User: What surface of this DUF7455 domain-containing protein, from an unclassified Caudoviricetes phage, does the nanobody cover?
Target: MEPVVAEPEVEATEERPLSNRLNHSDRCDACGAQAFVWATMPNAKEGLRYCSHHFNKYEAKLREYAIDIVDERYKINLKASASSPD
Starting binder: QVQLVESGGGLVQAGGSLRLSCAASGFTFSRHNMYWYRQAPGKEREWVAAILVFVNAEEYADSVKGRFTISRDNAKNTVYLQMNSLKPEDTAVYYCYVRSGGDYWGQGTQVTVSA

Folding the sequences together gives this model.
């Protein structure tokens, strides 16, 4: 009898619509790696973009100052989830 | 119009110090990340340091971490690079950079570190 293991759940599929605004050409403003987060700042003409590492590092401060945060870090989890259906 | 003017370069012996300045105008300085890059002869331009707005943080290339300090003075619209413990491999033209609706570079300032 094979064990029944539930597929990854919860955070891999969100109830609200998932953003898809960023692509591979969006680069982190701190380091140049692929960005997965876009932050809109007060009185800034351009958004600031962050890779997951730098967004994680600065998240508390960014959430304090940003008027909007588009978080697409689920895309990293999708890569991990995509390896599941093997 | 965005303008960036670097100054403070020169000739210094290894182990010495220099402070670079970049006077900025034509954009809301306090709302923009500021960056230092450098380019040695025959090499590609490389990132050196960044000072990040809103998060109040600084980031450095590994090759300069612990020796260089980026700072800013919003009242003077000026970003600085304090360079300590200089090495001959730090010899380069140093450029100030900002992204503000486009990519803007200063003219560069030469830093030469002699053995």

Advisor: It covers the target's loop around D29, a strand bearing L48 and R49 with the loop before it, and a helical face including Y58, K61 and L62. Numbering is sequential along each chain, with no antibody scheme. All structures and binding outcomes here are computed, not measured.

User: In CDR3, R99 forms salt bridges with the target's D29 and E46, and S100 grazes E46. How would a candidate carrying R99H/S100E fare?

Advisor: Likely worse, with no reliable pose predicted. Losing the salt bridges while adding an acid near the target's E46 may be responsible, but the two effects can't be separated. The starting binder stays.

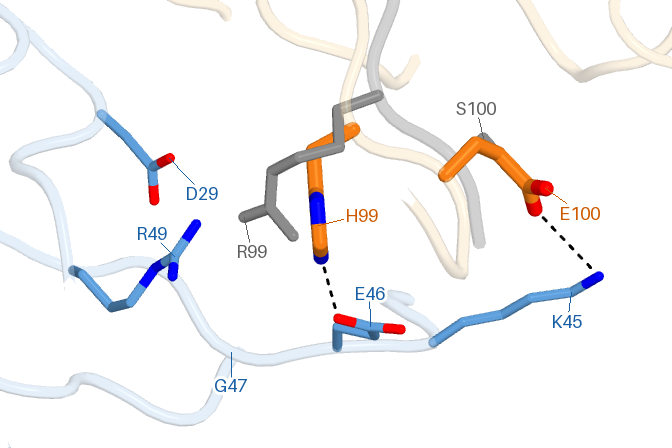
R99H/S100E near the target's D29, E46 and R49, with old side chains gray, new ones orange and target residues blue. The close-ups each come from a single predicted structure, whose polar contacts are dashed; the description keeps to bonds found in a majority of the models.

User: Y35 in CDR1 hydrogen-bonds to the backbone of the target's D29. Would Y35I/S100E disrupt binding?

Advisor: No, it is predicted to enhance binding, and becomes the best design so far. I35 rests against the target's D29 and E100 against its K45. The binder's N33 and W47 gain hydrogen bonds to D29, while R99 loses its salt bridge there and V55 and E59 each lose a hydrogen bond. The smaller isoleucine may let that loop settle differently, though neither substitution can take sole credit.

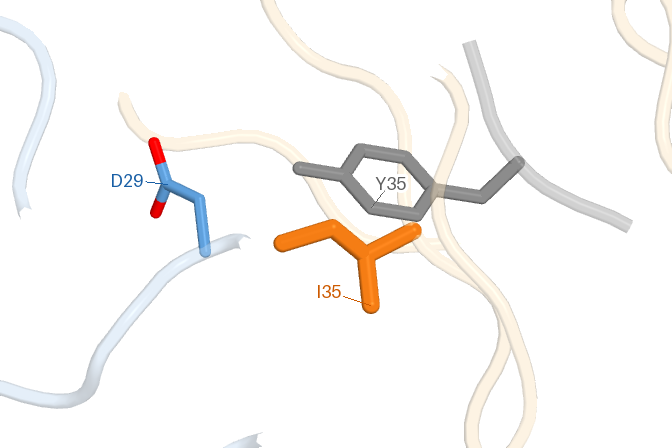
Y35I beside the target's D29.

User: E59 in CDR2 touches the target's A30 and H54, pairs with K57 and hydrogen-bonds to Y58. True or false: E59D would boost affinity.

Advisor: False; predicted affinity goes down. Aspartate keeps the target's A30 and Y58 but loses H54 and the K57 salt bridge. The charge is the same, so the shorter reach is probably at fault.

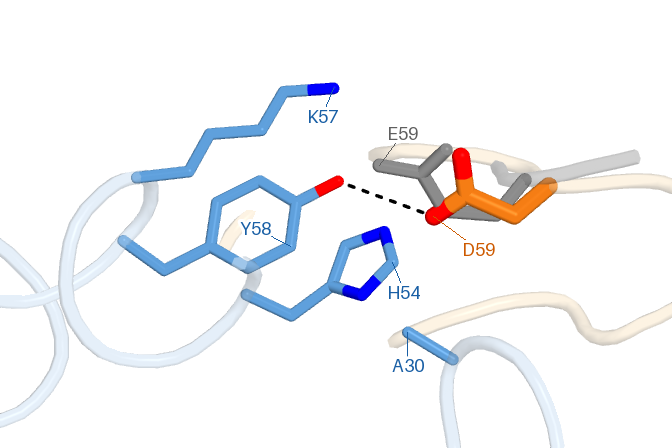
E59D among the target's A30, H54, K57 and Y58.

User: V55 in CDR2 sits against Y58, K61 and L62 on the target's helix. What would you expect from V55W?

Advisor: Expect much weaker binding. No dependable pose emerges, probably because tryptophan's double ring is too large for the space valine fills.

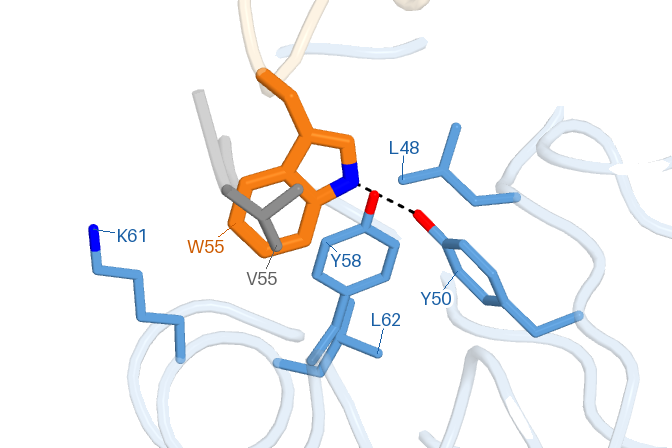
V55W by the target's Y58, K61 and L62.

User: The binder's neighboring F54 lies against the target's M41, L48 and Y65. True or false: F54Y strengthens binding.

Advisor: True, predicted binding improves, and Y54 is carried forward. It touches the same residues, while the binder's E100 leaves the target's K45. Tyrosine preserves the aromatic ring, but the contacts don't explain its advantage.

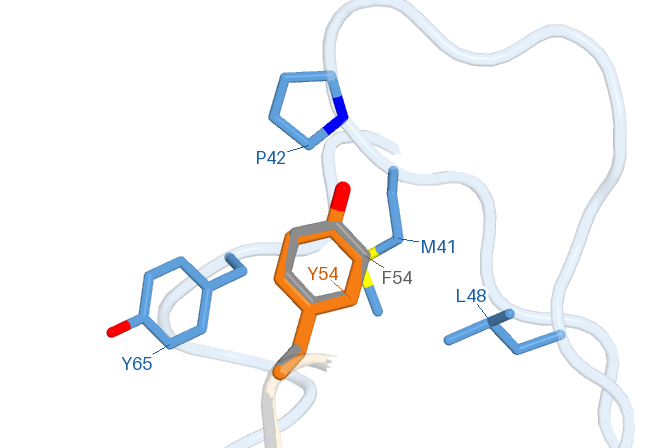
F54Y near the target's M41, L48 and Y65.

User: Now that Y54 covers that patch, pick the word for Y54D's binding: stronger or weaker?

Advisor: Much weaker, by prediction. Aspartate reaches only the target's M41, the binder's V53 loses the target's L48, and the binder's E100 comes near the like-charged E46. A short, charged side chain is presumably a poor cover for this greasy patch.

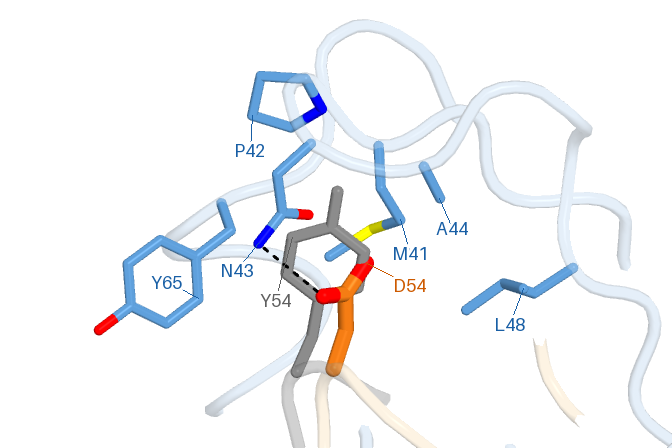
Y54D near the target's M41, L48 and Y65.

User: R99 now forms a salt bridge with the target's E46 and lies against its positive R49. How would R99H alone compare with the best design so far?

Advisor: Likely better, and it is kept. Histidine retains contact with the target's E46 and R49 and adds W38. A mostly neutral ring plausibly eases the repulsion from R49. The same substitution lost in the first candidate, so context seems to matter: here the binder has I35 and Y54, and R99's bridge to D29 is already gone.

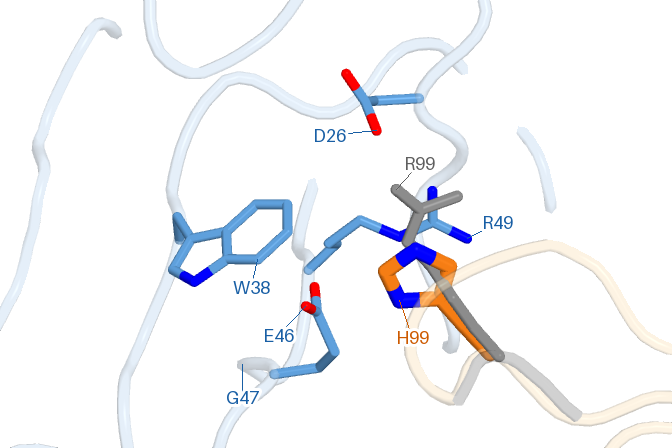
R99H among the target's W38, E46 and R49.

User: V55 still touches the target's Y58, K61 and L62. Would V55Q disrupt binding?

Advisor: Yes, modelled binding weakens. Glutamine gains a hydrogen bond to the target's Y50 but loses K61, and the binder's V53 slips off L48. The new bond apparently can't replace valine's compact, nonpolar fit.

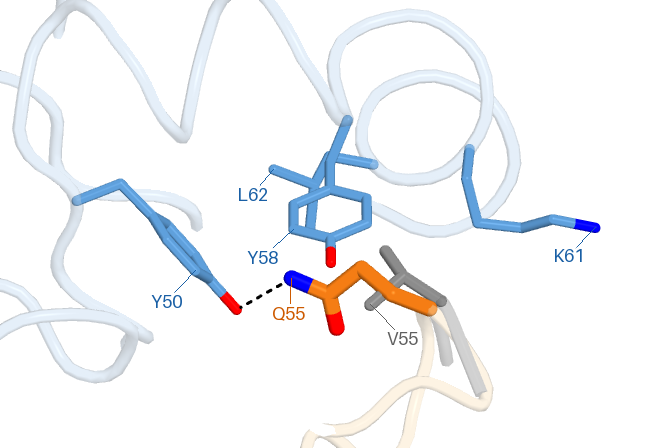
Q55 in place of valine, near the target's Y50, Y58, K61 and L62.

User: N33 in CDR1 hydrogen-bonds to the target's D29 and Y50, while E100 only brushes E46. True or false: N33T/E100D would raise affinity.

Advisor: False; computed affinity falls. Threonine touches the target's D29 but makes neither hydrogen bond. The binder's D100 and D103 gain salt bridges to K45 and R49 respectively, while its Y54 loses L48 and its E59 loses the target's H54. The missing hydrogen bonds may outweigh the new charge pairs, though this candidate alone can't show that.

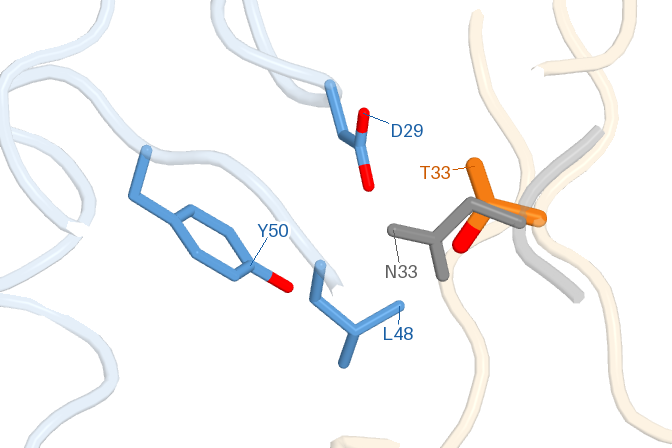
N33T beside the target's D29, L48 and Y50.

User: L52 in CDR2 nestles against the target's D29, A30 and Y58, and E100 skims E46. What would you expect from L52Y/E100H?

Advisor: Expect far weaker binding, with no convincing pose. Tyrosine may be too bulky between the target's loop and helix, but E100H could also contribute.

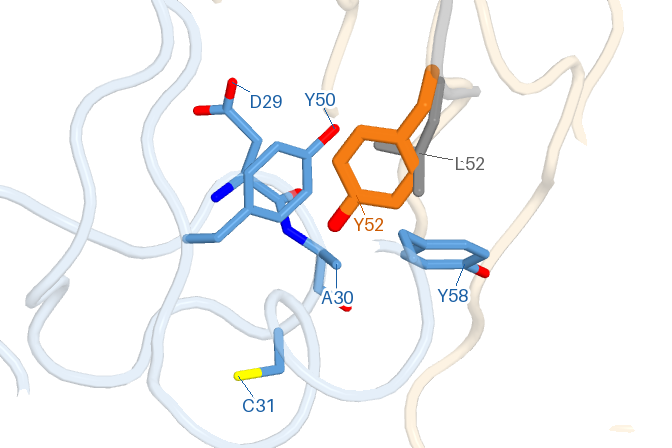
L52Y near the target's D29, A30 and Y58, with the variant laid onto the earlier design's pose.

User: G101 in CDR3 also has only glancing contact with the target's E46. True or false: L52Y/G101S strengthens binding.

Advisor: False; predicted binding gets much weaker, again without a reliable pose. L52Y is common to both candidates, which makes crowding there the likelier cause, although it has not been isolated.

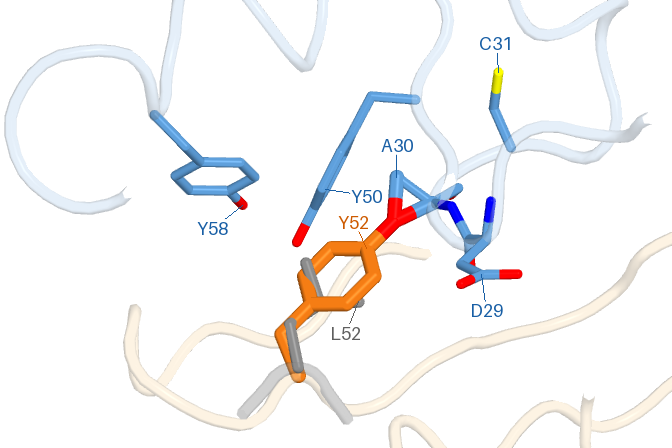
L52Y beside the target's D29, A30, C31 and Y58.

User: V53 in CDR2 leans on the target's L48. With V53K/G101S, is binding stronger or weaker?

Advisor: Weaker, the predictions say. Neither new residue holds a steady contact, though the binder's D103 pairs with the target's R49. Trading a nonpolar contact for a flexible, charged lysine could explain it, as could losing glycine's backbone freedom.

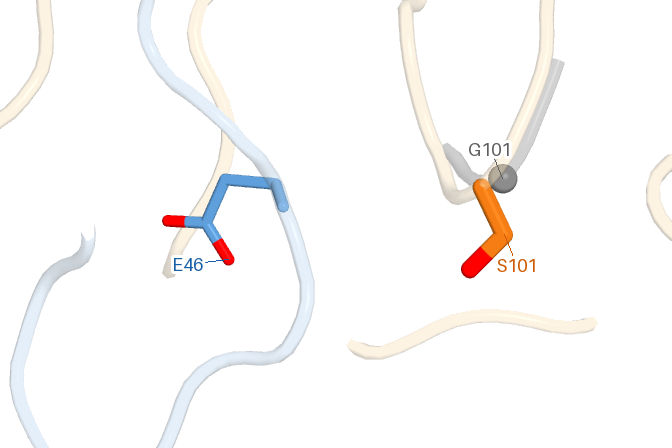
G101S near the target's E46.

User: Suppose both valines stay nonpolar, V53 by the target's L48 and V55 by its helix. How would V53L/V55I fare?

Advisor: Likely far worse than the best design so far. L53 hardly reaches the target's L48, and I55 keeps Y58 and L62 but loses K61. Each adds just one carbon, suggesting that shape matters as well as greasiness, though either could be responsible.

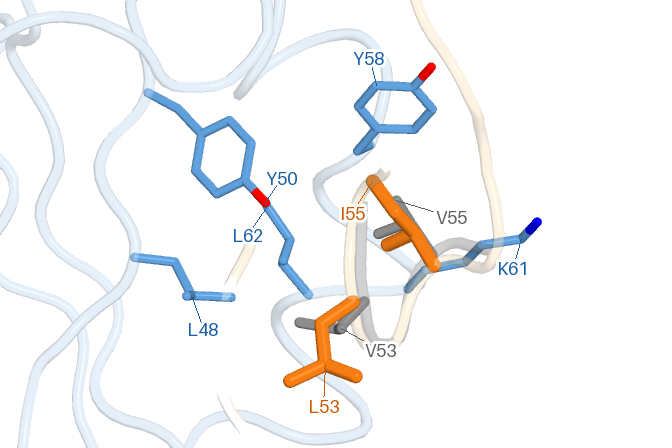
V53L/V55I by the target's L48, Y58, K61 and L62.

User: A50 in CDR2 just grazes the target's D29, and H99 touches W38, E46 and R49. Would A50R/H99N disrupt binding?

Advisor: Yes, severely, as modelled. Arginine hydrogen-bonds to the backbone of the target's C28 and D29, but the binder's N33, I35 and W47 all lose contacts with D29. N99 keeps only E46. Arginine seems to displace the existing grip on the loop, and losing the histidine ring may add to the cost.

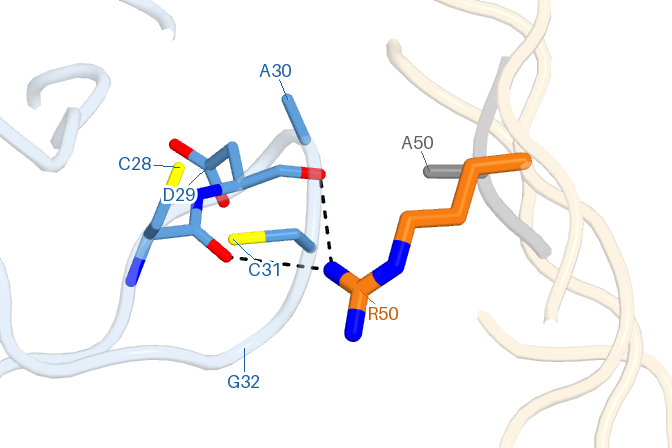
A50R along the target's loop from C28 to G32.

User: Back at V55, against the target's Y58, K61 and L62, true or false: V55P would boost affinity.

Advisor: False; expected affinity drops. Proline loses the target's L62, and the binder's V53 loses L48, although D103 gains a salt bridge to R49. The rigid ring may reshape CDR2, another sign that valine's particular fit matters.

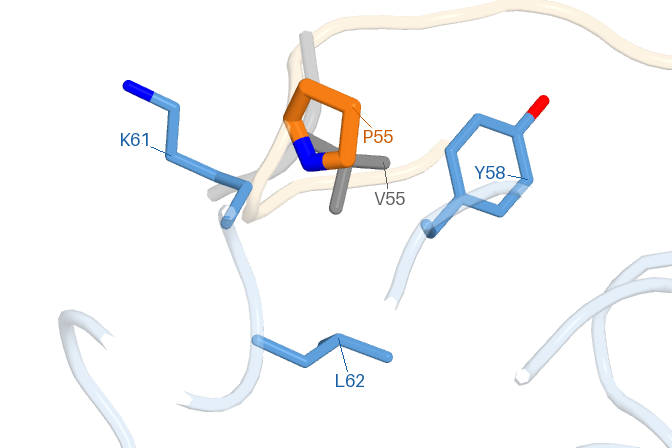
V55P against the target's Y58, K61 and L62.

User: A50 sits at the edge of the target's D29, and D103 in CDR3 lightly touches R49. What would you expect from A50N/D103Q?

Advisor: Expect much weaker binding, with no trustworthy pose. Like arginine, asparagine may crowd the target's loop, but removing an acid near R49 is a possible cause too.

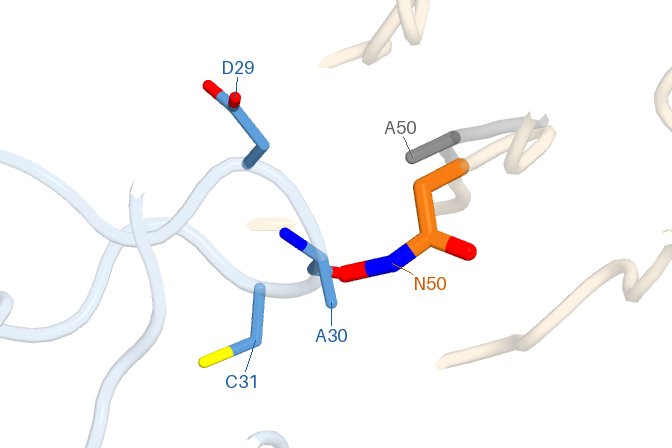
A50N next to the target's D29, A30 and C31.

User: E100 makes only slight contact with the target's E46. True or false: E100D alone strengthens binding.

Advisor: False; predicted binding is essentially unchanged, so E100 stays. Aspartate merely brushes the target's K45 and E46, and either acid seems to serve at this fringe. That points to N33T as the main cost in N33T/E100D.

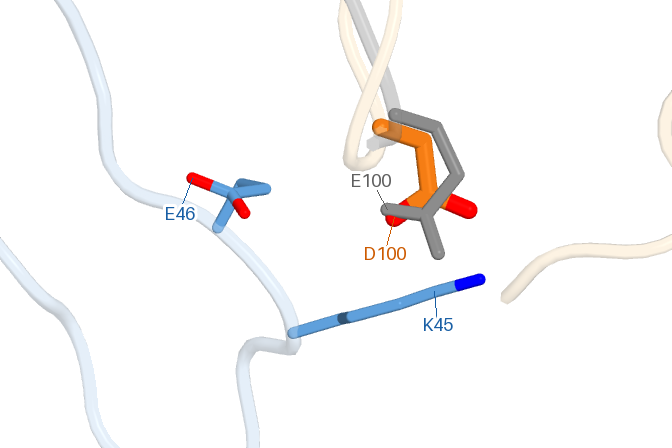
E100D near the target's K45 and E46.

User: Which design is best overall?

Advisor: The one carrying Y35I/F54Y/R99H/S100E, which is predicted to bind far better than the start and has a confidently modelled interface.
Final binder: QVQLVESGGGLVQAGGSLRLSCAASGFTFSRHNMIWYRQAPGKEREWVAAILVYVNAEEYADSVKGRFTISRDNAKNTVYLQMNSLKPEDTAVYYCYVHEGGDYWGQGTQVTVSA

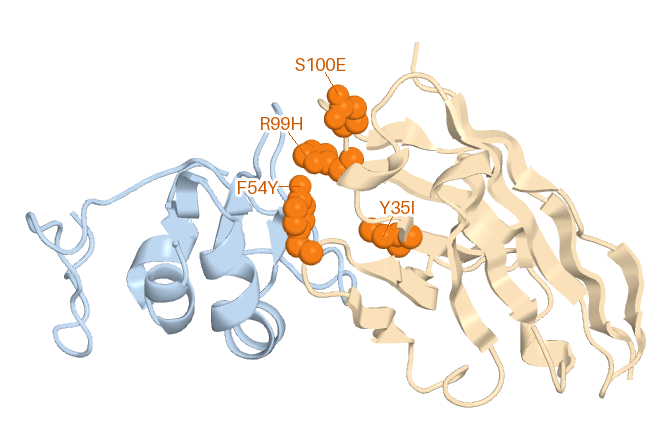
The whole final complex, with the target pale blue, the binder pale orange and side chains that differ from the start as orange spheres.

User: What does this target want from a binder?

Advisor: The predictions favor a close grip on the target's D29 loop, using the binder's hydrogen-bonding N33, nonpolar I35 and L52, and framework W47, with a small alanine at 50.

In CDR2, they favor an aromatic ring at 54, preferably tyrosine, over the target's M41, L48 and Y65. Compact valines suit 53 and 55, and glutamate at 59 has the length to reach the target's K57. In CDR3, the binder's Y97 hydrogen-bonds to the target's R49, and histidine suits 99 once the other substitutions are present. Position 100 accepts either acid.

They argue against a short acid at binder positions 54 or 59 and against replacing V55 with something bulky, polar or rigid. Paired substitutions also caution against enlarging 50, 52 or 53. A new hydrogen bond or salt bridge is not expected to help if it costs the existing fit.